Design review of an antibody Fv against a bacterial Peptidase M15A C-terminal domain-containing protein

Target sequence: MLITDNFSLEELTRTATGLPNRPGKTETEKLLLTATYLLEPVRKKWGMIRVTSAFRSEAVNARVNGSGTSQHVKGEAADIVPVDADIDEVFGWIAKDGSICFGQAIREAKNGADWIHLSLPRINGPNQQRLVYDGRGYSPYV

Starting Fv, with residues numbered sequentially along each chain: VH: QVQLVQSGAEVRKPGASVKVSCKASGDTFSVYLVSWVRQAPGQGLEWMGGIVPSVGMINYAQAFQGRVTITANESTSTAYMELSSLRSEDTAIYYCARHDISIDPYWYWGAGTLVTVSS VL: DIQMTQSPSTLSASIGDRVTITCRASEGVGKKLAWYQQKPGKAPKLLIYKISNLESGAPSRFSGSGSGTDFTLTISSLQPDDFATYYCQQYQSMRGTFGGGTKLEIK

All structures and outcomes here came from computational prediction, and none was measured in a laboratory.

Candidate 1. Light-chain Q92F replaced a CDR-L3 glutamine that hydrogen-bonded to and lay against target Lys44. The variant showed improved predicted binding and became the running best. Phe92 covered target Glu40, Pro41 and Lys44, and heavy-chain Ile103 gained contact with target Ile3. A broad ring against this helical surface was probably worth more than the exposed hydrogen bond.

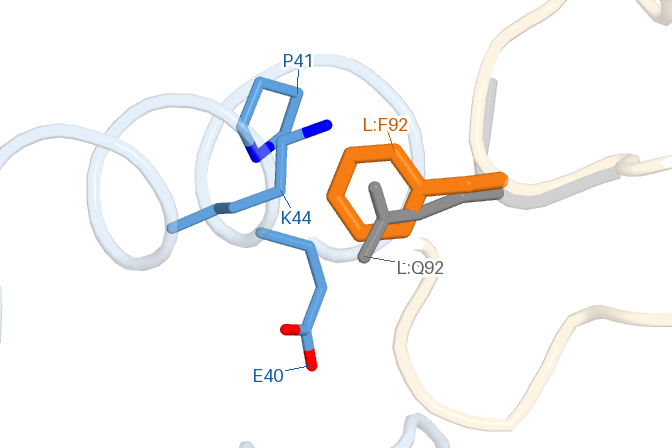
Light-chain Q92F beside target Glu40, Pro41 and Lys44, with the old side chain gray, the new one orange and target residues blue. Only one of the repeated predictions is pictured each time, with dashes for its possible hydrogen bonds; the text counts only contacts that most of the models share.

Candidate 2. Heavy-chain I103F changed a CDR-H3 residue that rested on target Met1 and Ile3. Predicted binding held steady, and the running best stayed. Phe103 found no lasting partner, suggesting that the isoleucine's contacts contributed little.

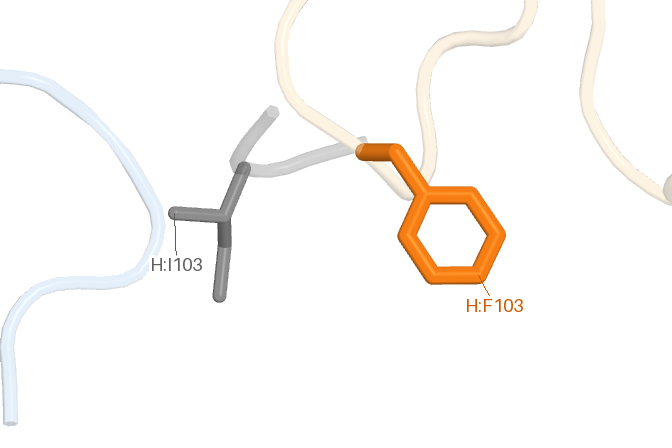
Heavy-chain I103F, with the old binder laid onto the new pose and no target residue near enough to draw.

Candidate 3. Heavy-chain V55P altered a CDR-H2 valine nestled among target Lys30, Leu33 and Leu120. The modelled interaction lost strength against the running best. Pro55 gave up Leu33, although its backbone hydrogen-bonded to that of target Ile123 and heavy-chain Ser54 bonded to target Lys30. These polar gains apparently could not offset lost hydrophobic packing or a constrained loop.

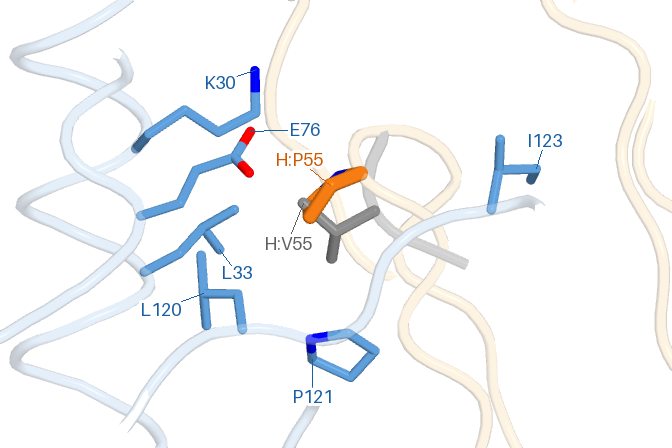
Heavy-chain V55P among target Lys30, Leu33, Leu120 and Ile123.

Candidate 4. Heavy-chain S102K put a long, charged side chain where a CDR-H3 serine had grazed target Leu32. It seemed inconsequential for predicted binding and was not kept. Lys102 likewise only brushed Leu32 and formed no salt bridge, while heavy-chain Ile103 left target Ile3 at no evident cost.

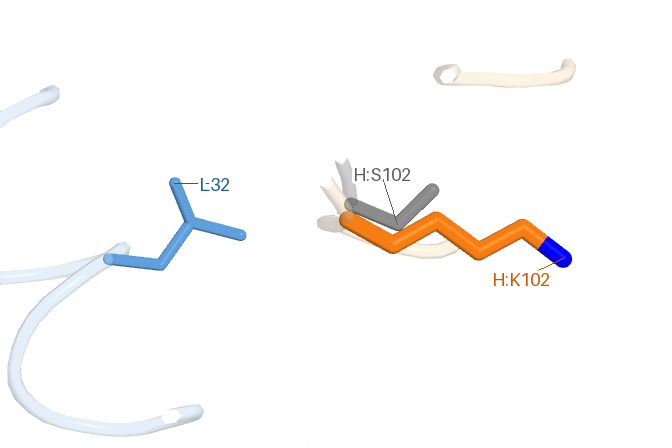
Heavy-chain S102K near target Leu32.

Candidate 5. Light-chain F92E exchanged the ring covering target Glu40, Pro41 and Lys44 for an acid. The predicted binding call was a loss. Glu92 touched only Lys44, without a salt bridge, and light-chain Lys31 lost its backbone hydrogen bond and packing with target Asp5. Reduced coverage was the likely cause, perhaps compounded by repulsion from target Glu40.

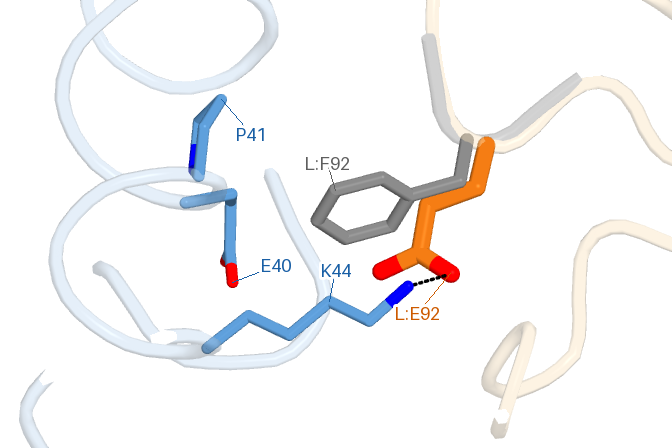
Light-chain F92E beside target Glu40, Pro41 and Lys44.

Candidate 6. Heavy-chain I101V shortened a CDR-H3 residue lying on target Leu32, Leu33 and Tyr37, while light-chain F92L removed the ring over target Glu40, Pro41 and Lys44. The variant showed reduced predicted binding. Val101 kept its partners, but Leu92 retained only Lys44, and contacts with target Ile3 and Asp5 fell away. This pointed toward F92L, though the pair alone could not establish it.

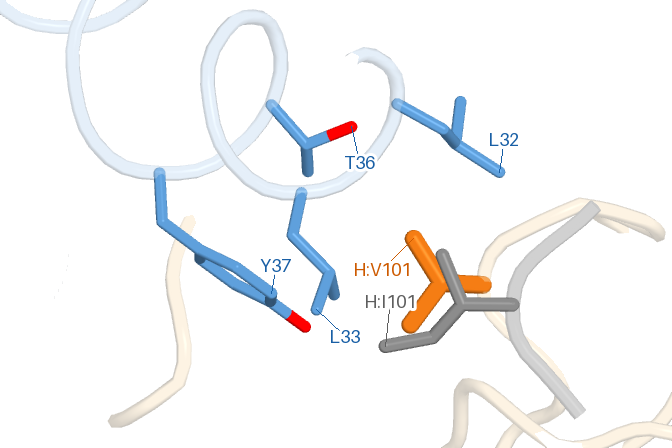
Heavy-chain I101V against target Leu32, Leu33, Thr36 and Tyr37.

Candidate 7. Heavy-chain S30R replaced a CDR-H1 serine hydrogen-bonded to target Glu29. Computed binding stayed level with the running best, so serine remained. Arg30 bonded to target Thr26 instead of pairing with the glutamate, apparently an even trade of polar contacts.

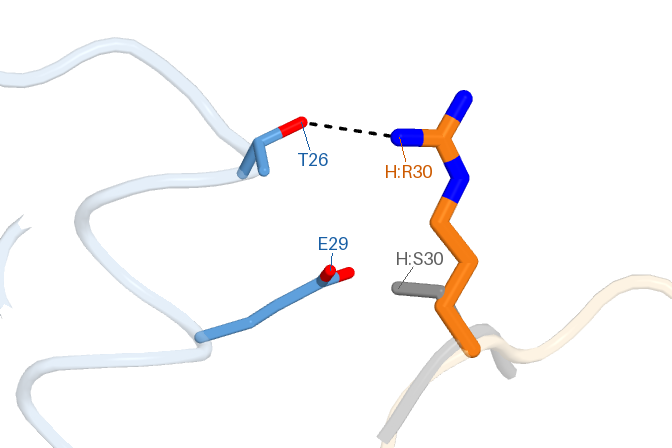
Heavy-chain S30R near target Thr26 and Glu29.

Candidate 8. Heavy-chain I101V, now alone, trimmed the isoleucine touching target Leu32, Leu33 and Tyr37. The modelled interaction kept the strength of the running best, and the edit was not adopted. Val101 held both leucines but missed Tyr37, and heavy-chain Ile103 lost target Ile3. That tolerance made light-chain F92L the likelier cause of the loss in candidate 6.

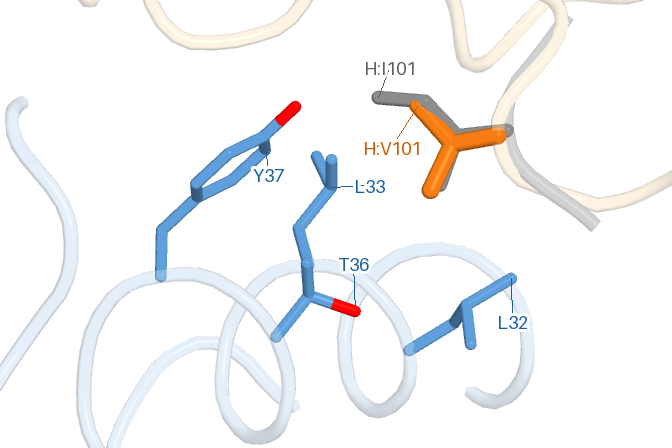
Heavy-chain I101V beside target Leu32, Leu33, Thr36 and Tyr37.

Candidate 9. Light-chain K50R changed a CDR-L2 lysine with no persistent target partner, and light-chain F92L again replaced the ring on target Glu40, Pro41 and Lys44. Together they seemed unfavorable to predicted binding. Arg50 formed a salt bridge with target Asp5, but Leu92 reached only Lys44, and light-chain Lys31 and heavy-chain Ile103 lost packing. The new charge pair probably could not make up for the missing ring.

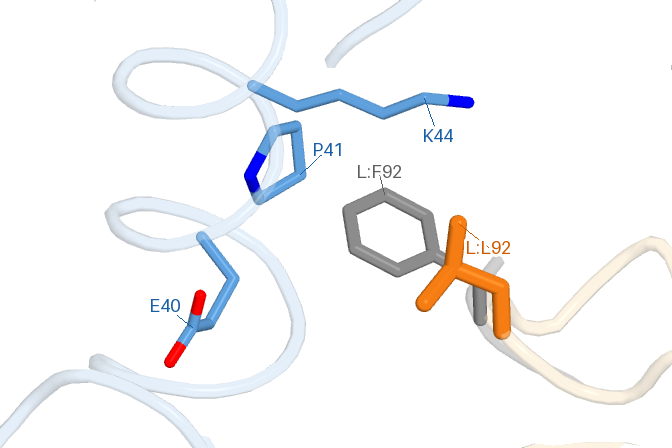
Light-chain F92L beside target Glu40, Pro41 and Lys44.

Candidate 10. Heavy-chain V55M lengthened the residue among target Lys30, Leu33 and Leu120, and light-chain F92Y added a hydroxyl to the ring on target Glu40, Pro41 and Lys44. The predicted binding call was a large loss. Met55 traded Leu33 for target Glu76, while Tyr92 hydrogen-bonded to the Glu40 backbone but left Pro41. Each gave up a nonpolar partner, so either could have been responsible.

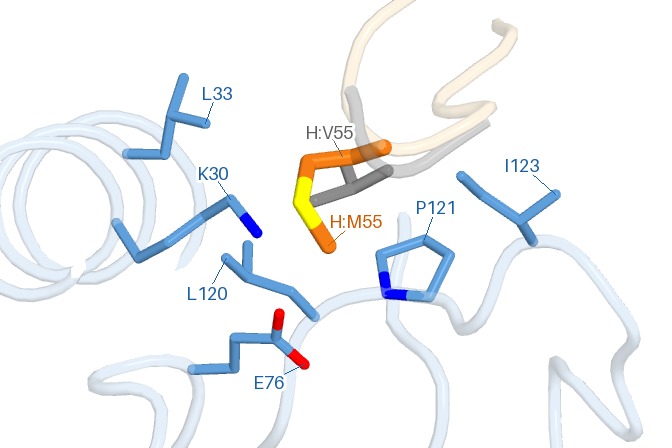
Heavy-chain V55M among target Lys30, Leu33, Glu76 and Leu120.

Candidate 11. Heavy-chain S54A changed a CDR-H2 serine that skimmed target Lys30, Leu33 and Ile123, and heavy-chain M57Y replaced a methionine contacting target Tyr37, Cys101 and Pro121. The variant showed greatly reduced predicted binding. Ala54 remained peripheral and Tyr57 lost Pro121, while target Tyr37 gained heavy-chain Val52 but lost light-chain Met94. A rigid ring may have fitted less well than flexible methionine, although neither edit was tried alone.

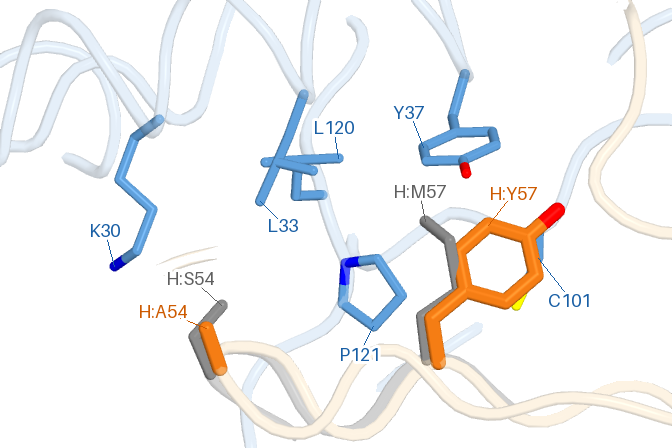
Heavy-chain M57Y and S54A near target Lys30, Leu33, Tyr37, Cys101 and Pro121.

Candidate 12. Light-chain G30L added a side chain to a CDR-L1 glycine that had slight contact with target Asp5. Predicted binding held steady, and glycine stayed. Leu30 reached target Lys44, while Asp5 exchanged its contacts with light-chain Lys31 for a salt bridge with light-chain Lys32. The gains and losses apparently cancelled.

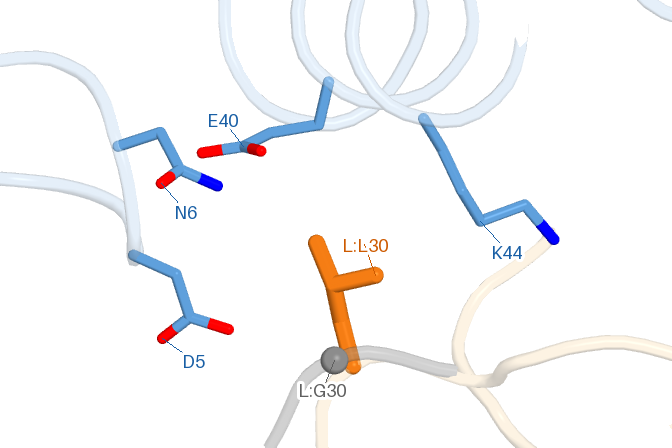
Light-chain G30L near target Asp5, Glu40 and Lys44.

Candidate 13. Heavy-chain V31A shrank a CDR-H1 valine resting on target Glu29 and Leu33, and heavy-chain W107F changed a CDR-H3 residue with no consistent target contact. The modelled interaction gained strength, and both edits entered the running best. Ala31 added target Leu32, heavy-chain Phe29 settled against target Glu29 and Leu32, and the heavy-chain Ser30 backbone bonded to Glu29. The smaller residue plausibly let CDR-H1 approach the helix. Phe107 stayed clear of the target, but an indirect contribution could not be excluded.

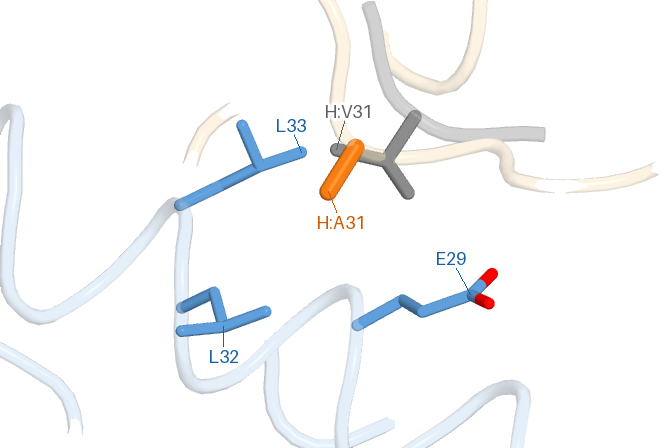
Heavy-chain V31A against target Glu29, Leu32 and Leu33.

Candidate 14. Heavy-chain V55T introduced a hydroxyl among target Lys30, Leu33 and Leu120, while heavy-chain N59Y enlarged a CDR-H2 residue that grazed target Cys101. The pair seemed unfavorable to predicted binding. Tyr59 lay against Cys101 and hydrogen-bonded to the backbone of target Ser99 and Cys101, but Thr55 lost Leu33. Proline and methionine had also lost that contact, making position 55 the suspect, though this edit was not isolated.

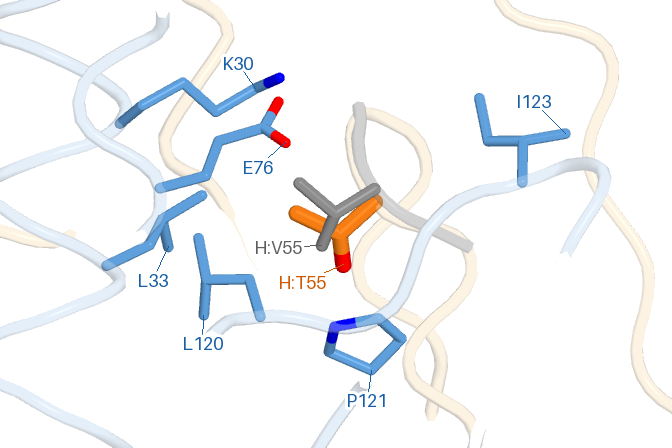
Heavy-chain V55T among target Lys30, Leu33 and Leu120.

Candidate 15. Heavy-chain A31F enlarged the alanine on target Glu29, Leu32 and Leu33, and heavy-chain I101L reshaped the isoleucine, which by then touched target Thr36 and Tyr37. The predicted binding call was a large loss. Phe31 missed Leu32, Leu101 swapped Thr36 for Leu33, and the recently gained contacts of heavy-chain Phe29 and the Ser30 backbone disappeared. Bulk probably held CDR-H1 away, though I101L may have contributed.

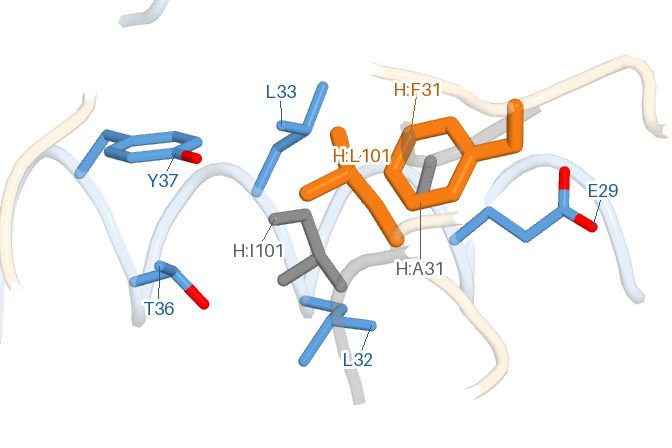
Heavy-chain I101L and A31F against target Glu29, Leu32, Leu33, Thr36 and Tyr37.

Candidate 16. Heavy-chain A31F, at the site touching target Glu29, Leu32 and Leu33, was paired with light-chain F92V, at the site covering target Glu40, Pro41 and Lys44. The variant showed sharply reduced predicted binding. Phe31 traded Leu32 for target Lys30, the same neighboring CDR-H1 contacts vanished, and Val92 kept only Lys44. Too much bulk at one site and too little at the other probably both mattered.

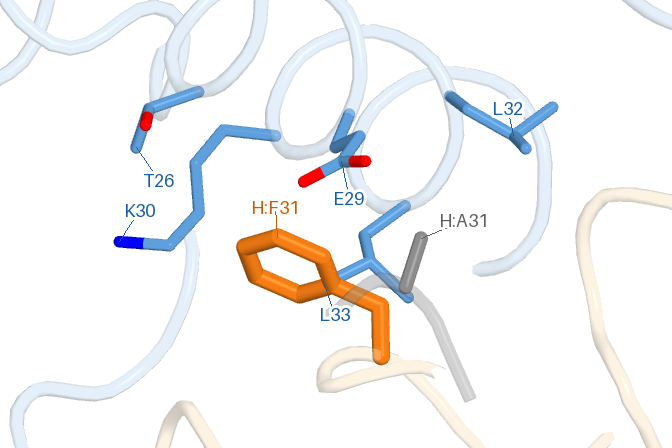
Heavy-chain A31F near target Glu29, Lys30, Leu32 and Leu33.

Candidate 17. Heavy-chain A31I placed a branched residue at the contact with target Glu29, Leu32 and Leu33, and light-chain F92Q restored glutamine in place of the ring over target Glu40, Pro41 and Lys44. Computed binding deteriorated greatly versus the running best. Gln92 made only its hydrogen bond to Lys44. Heavy-chain Ile31 and Phe29 both lost Leu32, the heavy-chain Ser30 backbone bond broke, and heavy-chain Val55 left target Leu120. The pair appeared to undo much of both earlier gains.

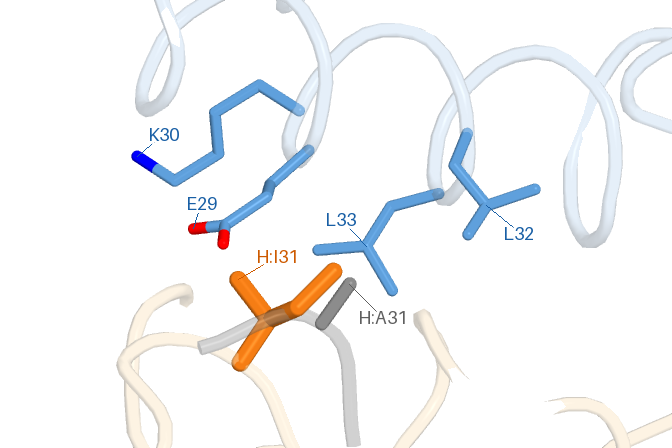
Heavy-chain A31I near target Glu29, Lys30, Leu32 and Leu33.

The best design was candidate 13, carrying light-chain Q92F and heavy-chain V31A and W107F. Its predicted binding was far better than that of the starting Fv, and its interface was modelled with confidence.

Final sequence: VH: QVQLVQSGAEVRKPGASVKVSCKASGDTFSAYLVSWVRQAPGQGLEWMGGIVPSVGMINYAQAFQGRVTITANESTSTAYMELSSLRSEDTAIYYCARHDISIDPYFYWGAGTLVTVSS VL: DIQMTQSPSTLSASIGDRVTITCRASEGVGKKLAWYQQKPGKAPKLLIYKISNLESGAPSRFSGSGSGTDFTLTISSLQPDDFATYYCQQYFSMRGTFGGGTKLEIK

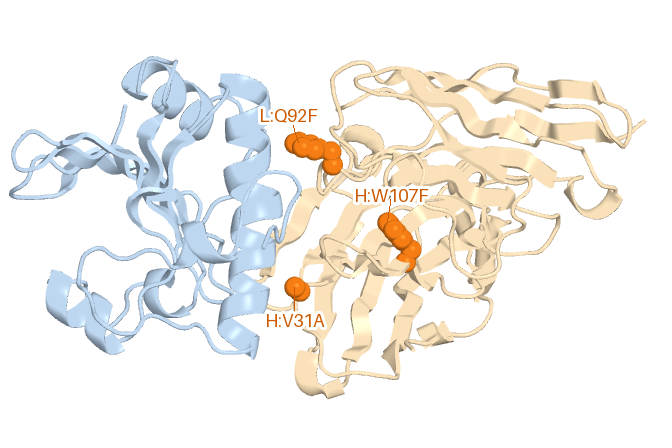
The final complex, with the target pale blue, the binder pale orange and side chains that differ from the start as orange spheres.

Against this target, the predictions favored close nonpolar packing on the helical surface from Glu29 to Lys44. The clearest preference was for phenylalanine at light-chain 92, the only residue tried there that reached target Pro41. Alanine at heavy-chain 31 went with a snug CDR-H1 fit against target Glu29 and Leu32, although that position was never changed alone. The favored design also kept heavy-chain Val55 on target Leu33 and Leu120, flexible heavy-chain Met57 across target Tyr37, Cys101 and Pro121, and a branched hydrophobic residue at heavy-chain 101, where valine was tolerated. At the edges, light-chain Glu27 and Lys32 paired with target Lys44 and Asp5.

Single edits at heavy-chain 30, 102 and 103 and light-chain 30 made little predicted difference. The predictions argued against bulk at heavy-chain 31, smaller or polar residues at light-chain 92 and, less certainly, a ring at heavy-chain 57. They also disfavored giving up packing on target Leu33 or Pro41, even when new hydrogen bonds or salt bridges came in return.